# Reading a nanobody interface with PqqD

The target is coenzyme PQQ synthesis protein D (PqqD) from Demequina: MIPDDALVTATWDDLIERDGQALALSGNDVSLLSELATAAVLFCAEGDATVSAIAAHLEELFGAPEGADTSAAVREVLTTLQNRGVVSITG

The starting binder is a nanobody, numbered sequentially along its chain, as is the target: EVQLVESGGGLVQPGGSLRLSCVGSGRVLHYYPTGWYRQAPGQEPEFLARIRLSGSTDYADSVKGRFTISRDLAKSTVYLQMDYLKPEDTAVYYCNANRRRLGDEAWGQGTQVTVSS

Folding the sequences together gives this model.
């Protein structure tokens, strides 16, 4: 389980964003990001951010998920982004 | 695409206060760090204050303690509270949205602030 204080670093090579959705280039991979993933990546683009800070930002934008643990949803998004080389999670 | 509209400028006496507003289109404040610059005639633009996506702030040394940046995300508005105004604060004040790593930037049209007896 990714800790709340783990640091998330943006590792994409190029990023374009329009109307809340981004395309991220990392190596030879191009990924179309969901609105939730896009917001997370843009938040990290200003500098490293903790998982808890990202979760707070996403909750402010999108509200708490119905009946679900917000932290679990955020961790799933961040894990997917790391597997695609868009972010790196340390800590 | 990104549109920023400043308001709240005007004429104020030395020692007075003024609050500037910047309304951003859509969800600009959720996706762009935003801030304030000013430019007096014949001068280079001067950075004043910035608020990041996290809500954390930076200020130029020249305005620390007198100017305060804040935002209301629900109203898509960034504010600059200016206290203890001096004649040297007379300038056009600009709102700016900037994502340096993505290489995009937008400016408002500016609002005039005049501090005069």
């Amino acid at each position: 389980m990714i800790p709340d204080d783990a640091l998330v670093t943006a590792t994409w090579d190029d990023l374009i964003e329009r109307d809340g959705q981004a395309l991220a280039l990392s190596g030879n991979d191009v990924s179309l990001l969901s609105e939730l993933a896009t917001a997370a990546v843009l938040f990290c683009a200003e500098g490293d951010a903790t998982v808890s800070a990202i979760a707070a930002h996403l909750e402010e934008l999108f509200g708490a998920p119905e009946g679900a643990d917000t932290s679990a949803a955020v961790r799933e998004v961040l894990t997917t982004l790391q597997n695609r080389g868009v972010v790196s999670i340390t800590g | 695409e990104v549109q920023l509209v400043e308001s709240g400028g005007g004429l104020v006496q030395p020692g007075g206060s003024l609050r500037l507003s910047c309304v951003g289109s859509g969800r600009v404040l959720h996706y762009y760090p935003t801030g304030w610059y000013r430019q007096a005639p014949g001068q280079e633009p001067e950075f004043l204050a910035r608020i990041r996506l996290s809500g954390s702030t930076d200020y130029a040394d020249s305005v620390k303690g007198r100017f305060t940046i804040s935002r209301d995300l629900a109203k898509s508005t960034v504010y600059l509270q200016m206290d203890y105004l001096k004649p040297e604060d007379t300038a056009v004040y600009y709102c700016n949205a900037n994502r340096r790593r993505l290489g995009d930037e937008a400016w408002g049209q500016g609002t005039q602030v005049t501090v005069s007896s």

Every structure and every shift in binding described here is computed, not measured.

## The binder's CDR loops

Q: The starting design is the first incumbent, the design to beat. Its Leu53, in CDR2, rests against target Leu42, Phe43 and Glu46 and hydrogen-bonds to Glu46 through its backbone. What does L53Y do?

A: The calculation strongly disfavors it. The binder has no reliable placement, so new contacts cannot be read. Tyrosine is probably too bulky for a site that fits leucine.

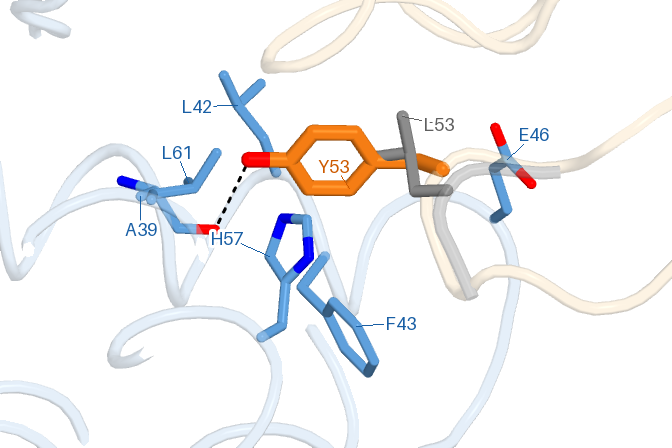
L53Y near target Leu42, Phe43 and Glu46, with the old side chain gray, the new one orange and target residues blue. Each close-up shows one of several predicted models, with close polar atoms joined by dashes; the text goes by what most predictions agree on, which may be fewer bonds.

Q: Binder Arg99, in CDR3, forms a salt bridge with target Glu17. How does R99A fare?

A: Predicted affinity is far lower, and the docking becomes uncertain. Alanine has neither the reach nor the charge to pair with a glutamate, which suggests that this bridge anchors the loop.

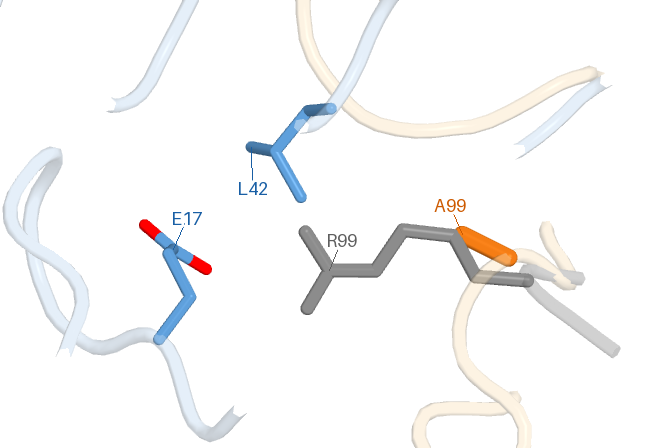
R99A overlaid on the earlier design's pose, with target Glu17 and Leu42.

Q: In CDR1, binder Tyr31 lies against target Gly20, Ala39 and Leu42. What follows from Y31G?

A: Predicted affinity is lower. Glycine only grazes target Leu42, and binder Leu102 loses its own contact with that residue, although binder Arg101 gains one with target Ala10. Removing the ring likely leaves a small hydrophobic surface uncovered.

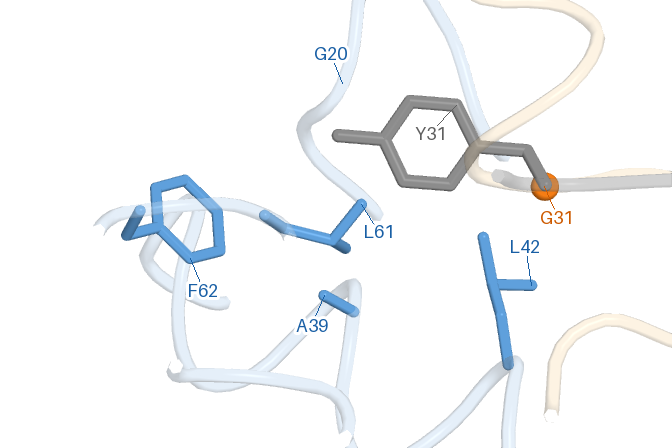
Y31G beside target Gly20, Ala39 and Leu42.

Q: Binder Arg101, in CDR3, leans on target Trp12 and hydrogen-bonds to its backbone. What about R101V?

A: It is heavily disfavored by the calculation, with no dependable model of the complex. Arginine can lay its long side chain along an aromatic ring while donating a hydrogen bond, a combination that valine cannot offer.

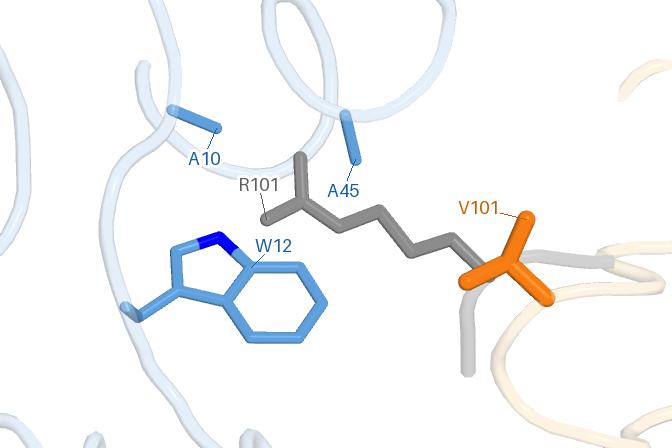
R101V overlaid on the earlier design's pose, with target Ala10, Trp12 and Ala45.

Q: Binder Leu53 touches acidic Glu46 on the target as well as Leu42 and Phe43. How does L53R compare?

A: Predicted affinity falls steeply, and no trustworthy binding arrangement emerges. Despite the nearby acid, the site seems to need a compact hydrophobic group, which long, charged arginine is not.

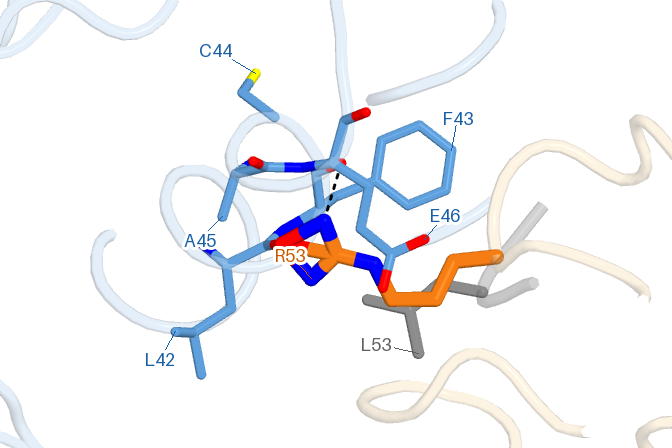
L53R among target Leu42, Phe43 and Glu46.

## Around target Leu61 and Leu42

Q: Binder Arg27, in CDR1, hydrogen-bonds to the backbone of target Leu61. What happens with R27M?

A: Predicted affinity is about the same, so the incumbent stays. Methionine gives up the bond and merely brushes target Leu61. That bond apparently contributes little, perhaps because water can replace it.

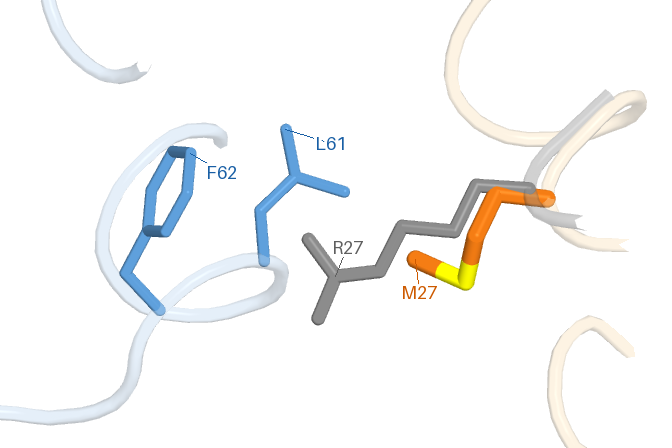
R27M near target Leu61 and Phe62.

Q: Binder His30, also in CDR1, sits against target Leu61. What does H30Y bring?

A: The calculation favors it, and this design becomes the incumbent. Tyrosine keeps the contact with target Leu61 and adds a hydrogen bond to its backbone. The longer side chain plausibly reaches a partner that histidine misses.

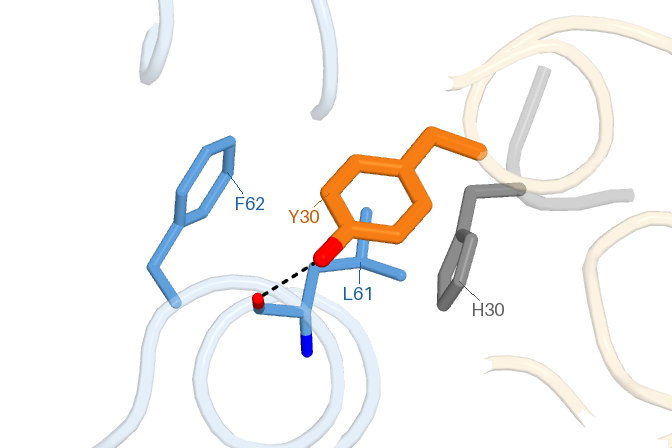
H30Y beside target Leu61 and Phe62.

Q: Binder Leu53 uses its side chain against target Leu42 and Phe43, and its backbone to bond with Glu46. Where does L53P lead?

A: To much lower predicted affinity, with the binder's position unresolved. Proline is shorter, restricts the loop and has no backbone NH to donate, so it may disturb both kinds of contact. Being nonpolar is evidently not enough here.

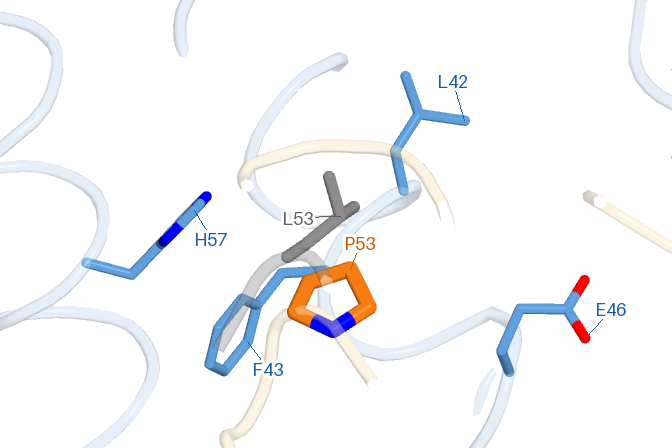
L53P with target Leu42, Phe43, Glu46 and His57.

Q: The incumbent's Tyr30 touches target Leu61 and bonds to its backbone. How does Y30R do?

A: The calculation is essentially indifferent, and tyrosine stays. Arginine makes the same kinds of contact with target Leu61. This suggests that reach and a hydrogen-bond donor matter more than an aromatic ring.

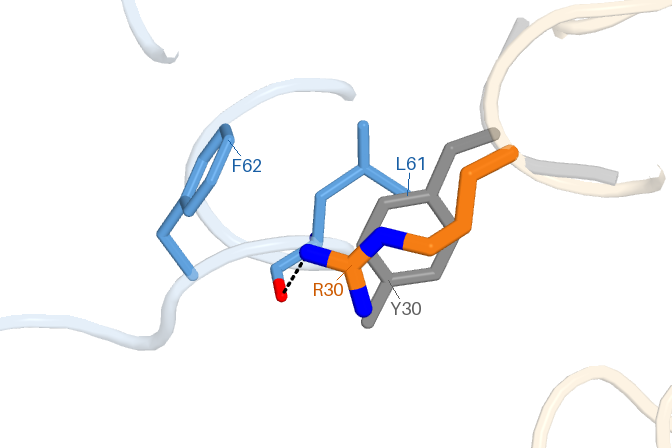
Y30R next to target Leu61 and Phe62.

Q: Binder Leu102, in CDR3, nestles among target Trp12, Leu15 and Leu42. What is the effect of L102F?

A: Predicted affinity drops sharply, and the complex cannot be modelled with confidence. Phenylalanine suits a hydrophobic pocket chemically, but its broad, rigid ring probably does not fit this one.

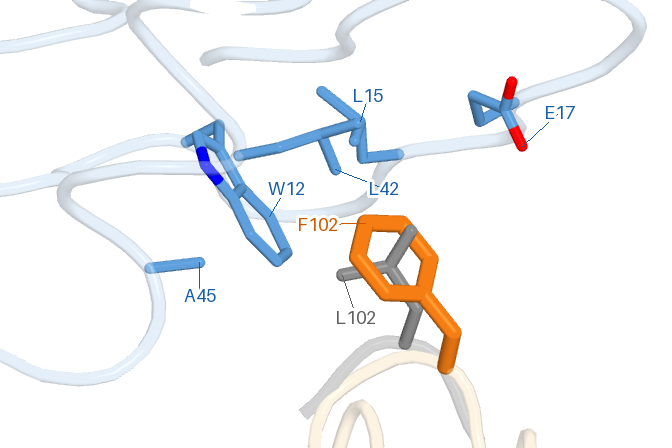
L102F among target Trp12, Leu15 and Leu42.

Q: Binder Tyr31 covers target Gly20, Ala39 and Leu42. What comes of Y31F, which removes only the hydroxyl?

A: It is disfavored by the calculation. Phenylalanine keeps those contacts and also touches target Leu61, but binder Tyr30 loses its hydrogen bond to the Leu61 backbone. The hydroxyl may help position the ring, and with it the neighboring residue. Taken with the glycine trial, this points to a need for both ring and hydroxyl.

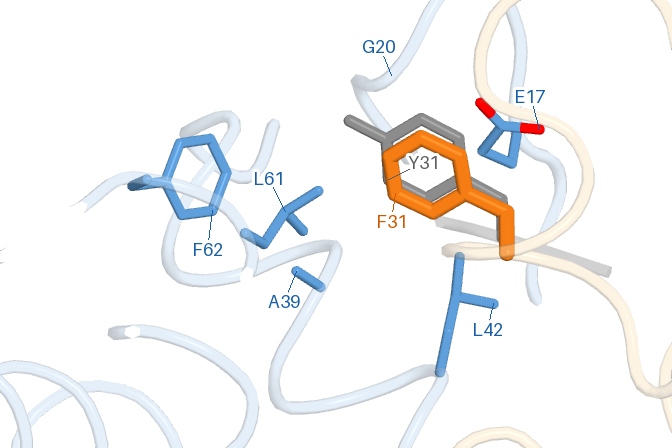
Y31F with target Gly20, Ala39, Leu42 and Leu61.

## Near target Phe43 and Leu61

Q: Binder Ser54, in CDR2, rests on target Phe43. How does S54G turn out?

A: Predicted affinity is higher, and the change joins H30Y in the incumbent. The contact with target Phe43 goes, but the glycine backbone hydrogen-bonds to target His57, and binder Arg71, in the framework, gains a salt bridge with target Glu60. Glycine's small size and backbone freedom may let the binder settle more favorably against this helix.

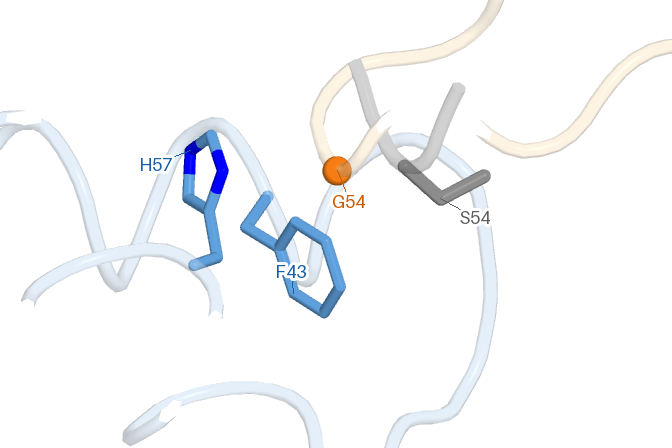
S54G near target Phe43 and His57.

Q: In this incumbent, binder Tyr30 bonds to the backbone of target Leu61 and touches both Leu61 and Phe62. What does Y30I do?

A: The calculation disfavors it by a wide margin. Isoleucine still touches target Leu61, but the hydrogen bond and the Phe62 contact disappear, as does the bridge from binder Arg71 to target Glu60. Tyrosine and arginine both make the bond, while histidine and isoleucine do not, so a long donor appears to be what this position needs.

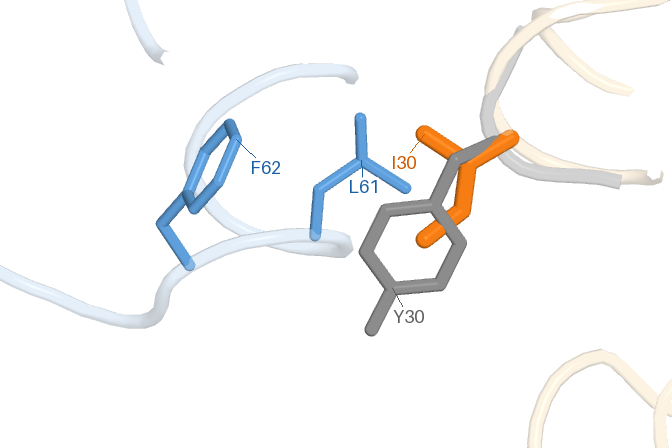
Y30I beside target Leu61 and Phe62.

## Around target Glu46 and Trp12

Q: Binder Pro33, in CDR1, lies against target Glu46. What happens with P33S?

A: Predicted affinity is lower. Serine forms a hydrogen bond to target Glu46, so the contacts alone do not explain the decline. Proline's ring may hold CDR1 in a useful shape, a service that the new bond does not replace.

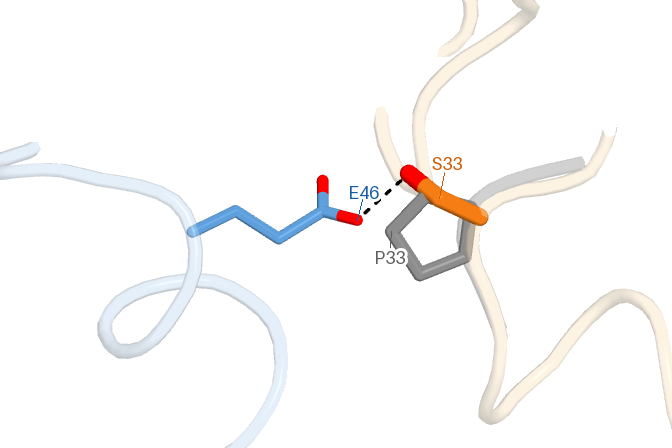
P33S next to target Glu46.

Q: Binder Tyr32, in CDR1, has no consistent contact with the target. What does Y32W do?

A: It is favored by the calculation and is carried forward with H30Y and S54G. Tryptophan itself makes only a glancing contact with target Glu17, but binder Tyr31 now lies against that glutamate too. The benefit may be indirect, with the larger ring adjusting how its neighbor meets the target.

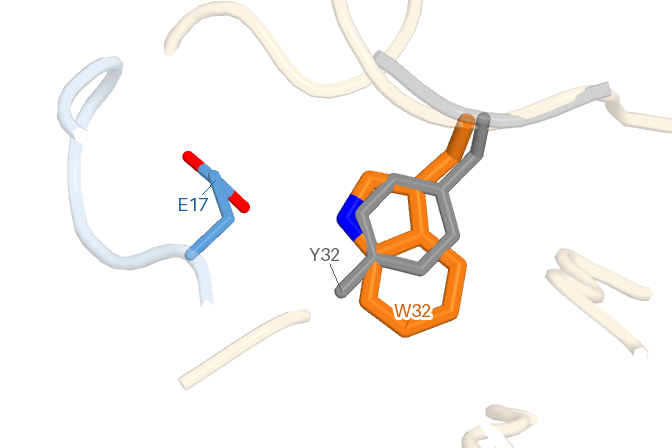
Y32W near target Glu17.

Q: Binder Leu102 still occupies the pocket formed by target Trp12, Leu15 and Leu42. How does L102W fare?

A: Predicted affinity is far lower, with no credible docked structure. Tryptophan is larger even than phenylalanine, and the two results together suggest a pocket with little room beyond what leucine fills.

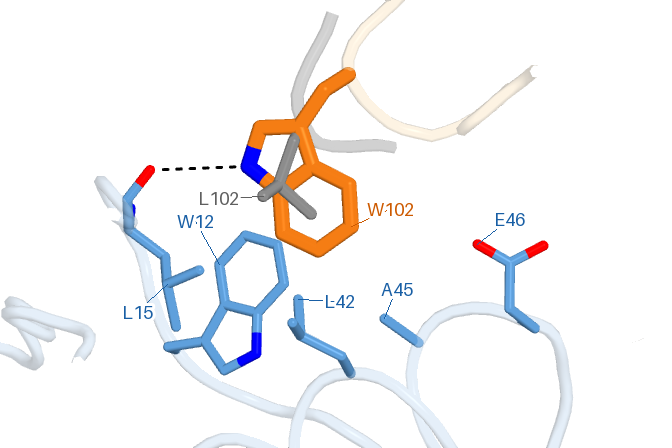
L102W among target Trp12, Leu15 and Leu42.

Q: Binder Pro33 remains in contact with target Glu46. What about P33H?

A: The calculation disfavors it. Histidine hardly reaches target Glu46, and binder Arg52 and Leu53 lose their contacts with that residue, including the Leu53 backbone bond. Hydrogen bonds appear from the backbone of binder Gly54 to target His57, from the backbone of binder Arg100 to target Glu46, and from binder Arg101 to the backbone of target Ala45. These apparently fail to compensate for the disturbed fit of CDR2.

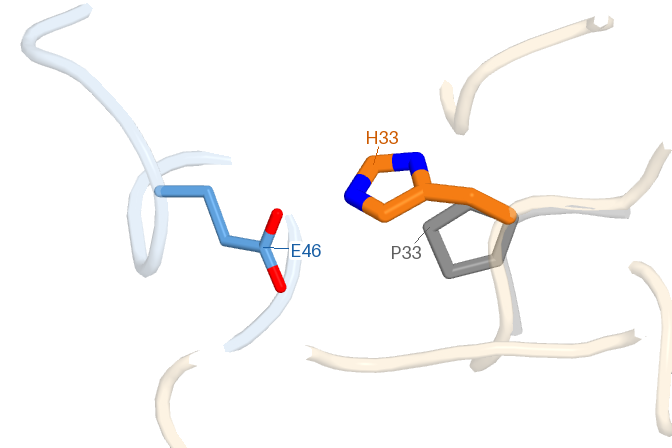
P33H beside target Glu46.

Q: Binder Arg101 now lies along target Ala10 and Trp12 and hydrogen-bonds to the Ala10 backbone. What is the result of R101L?

A: A large fall in predicted affinity, and the binding geometry is left in doubt. Leucine offers more hydrophobic surface than valine, yet meets the same fate. Both lack arginine's length, charge and hydrogen-bond donors, and these trials cannot separate those properties.

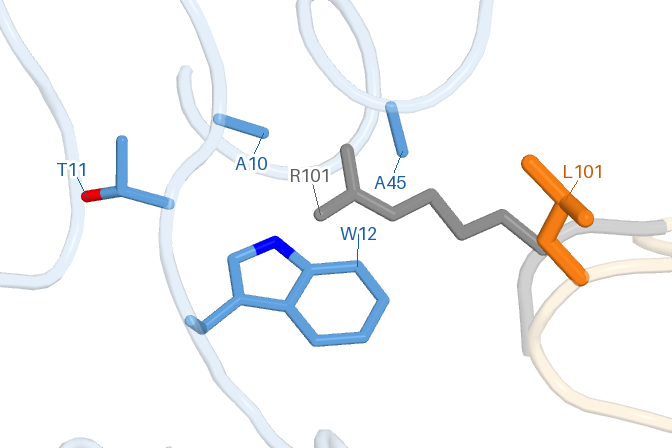
R101L overlaid on the earlier design's pose, with target Ala10, Thr11 and Trp12.

Q: At the contact between binder Pro33 and target Glu46, what does P33E do?

A: Predicted affinity is lower, and the incumbent stands. The new glutamate puts a negative charge close to target Glu46, which likely causes repulsion. Since serine and histidine are also disfavored, losing proline's shape probably contributes as well.

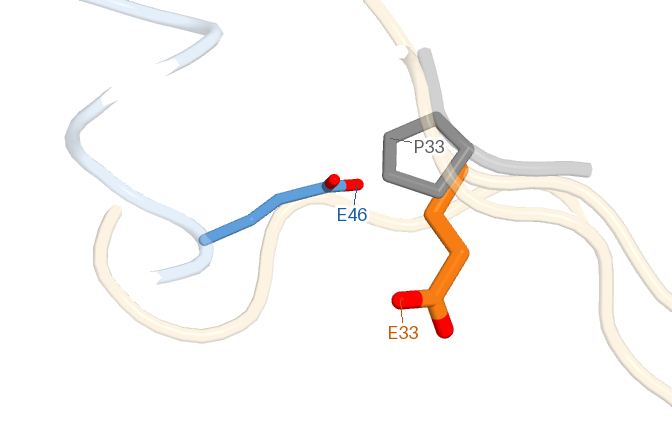
P33E near target Glu46.

## The whole interface

The best design carries H30Y, Y32W and S54G. Its predicted affinity is far higher than that of the start, and its interface is modelled with confidence.

Its sequence is: EVQLVESGGGLVQPGGSLRLSCVGSGRVLYYWPTGWYRQAPGQEPEFLARIRLGGSTDYADSVKGRFTISRDLAKSTVYLQMDYLKPEDTAVYYCNANRRRLGDEAWGQGTQVTVSS

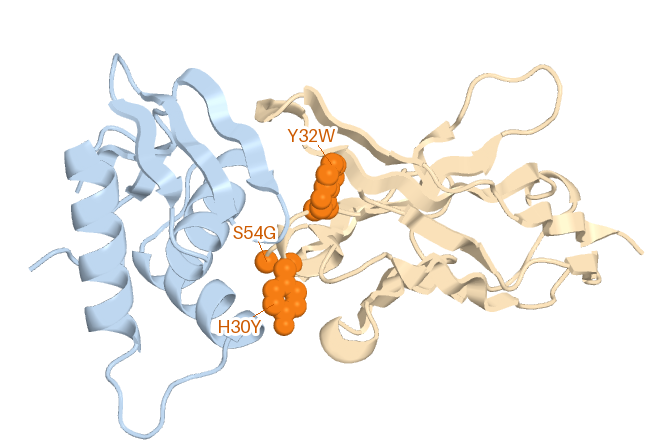
The whole final complex, with the target pale blue, the binder pale orange and the side chains that differ from the start as orange spheres.

What does this target want from a binder? The predictions favor leucine at binder positions 53 and 102, one against target Leu42, Phe43 and Glu46, the other among target Trp12, Leu15 and Leu42. Aromatic replacements are strongly disfavored at both sites, as are arginine and proline at 53. In CDR3 they also favor binder Arg99, paired with target Glu17, and binder Arg101, lying along target Trp12 and bonding to the nearby backbone. Shorter nonpolar side chains are to be avoided at either position.

In the binder's CDR1, the calculation prefers a long hydrogen-bond donor at 30, tyrosine or arginine, to reach the backbone of target Leu61. It wants a complete tyrosine at 31, which in the final model covers target Ala39 and Leu42 and hydrogen-bonds to target Glu35. It favors tryptophan at 32 and proline at 33, where serine, histidine and glutamate all fall short beside target Glu46. Binder position 27 tolerates methionine in the one trial there, although its arginine pairs with target Glu35 in the final model.

In CDR2, glycine is favored over serine at binder position 54, and it comes with a salt bridge from binder Arg71 to target Glu60. Overall, the predictions favor keeping the snug leucines and the CDR3 arginines while refining the residues around them, and an added hydrogen bond does not by itself raise predicted affinity.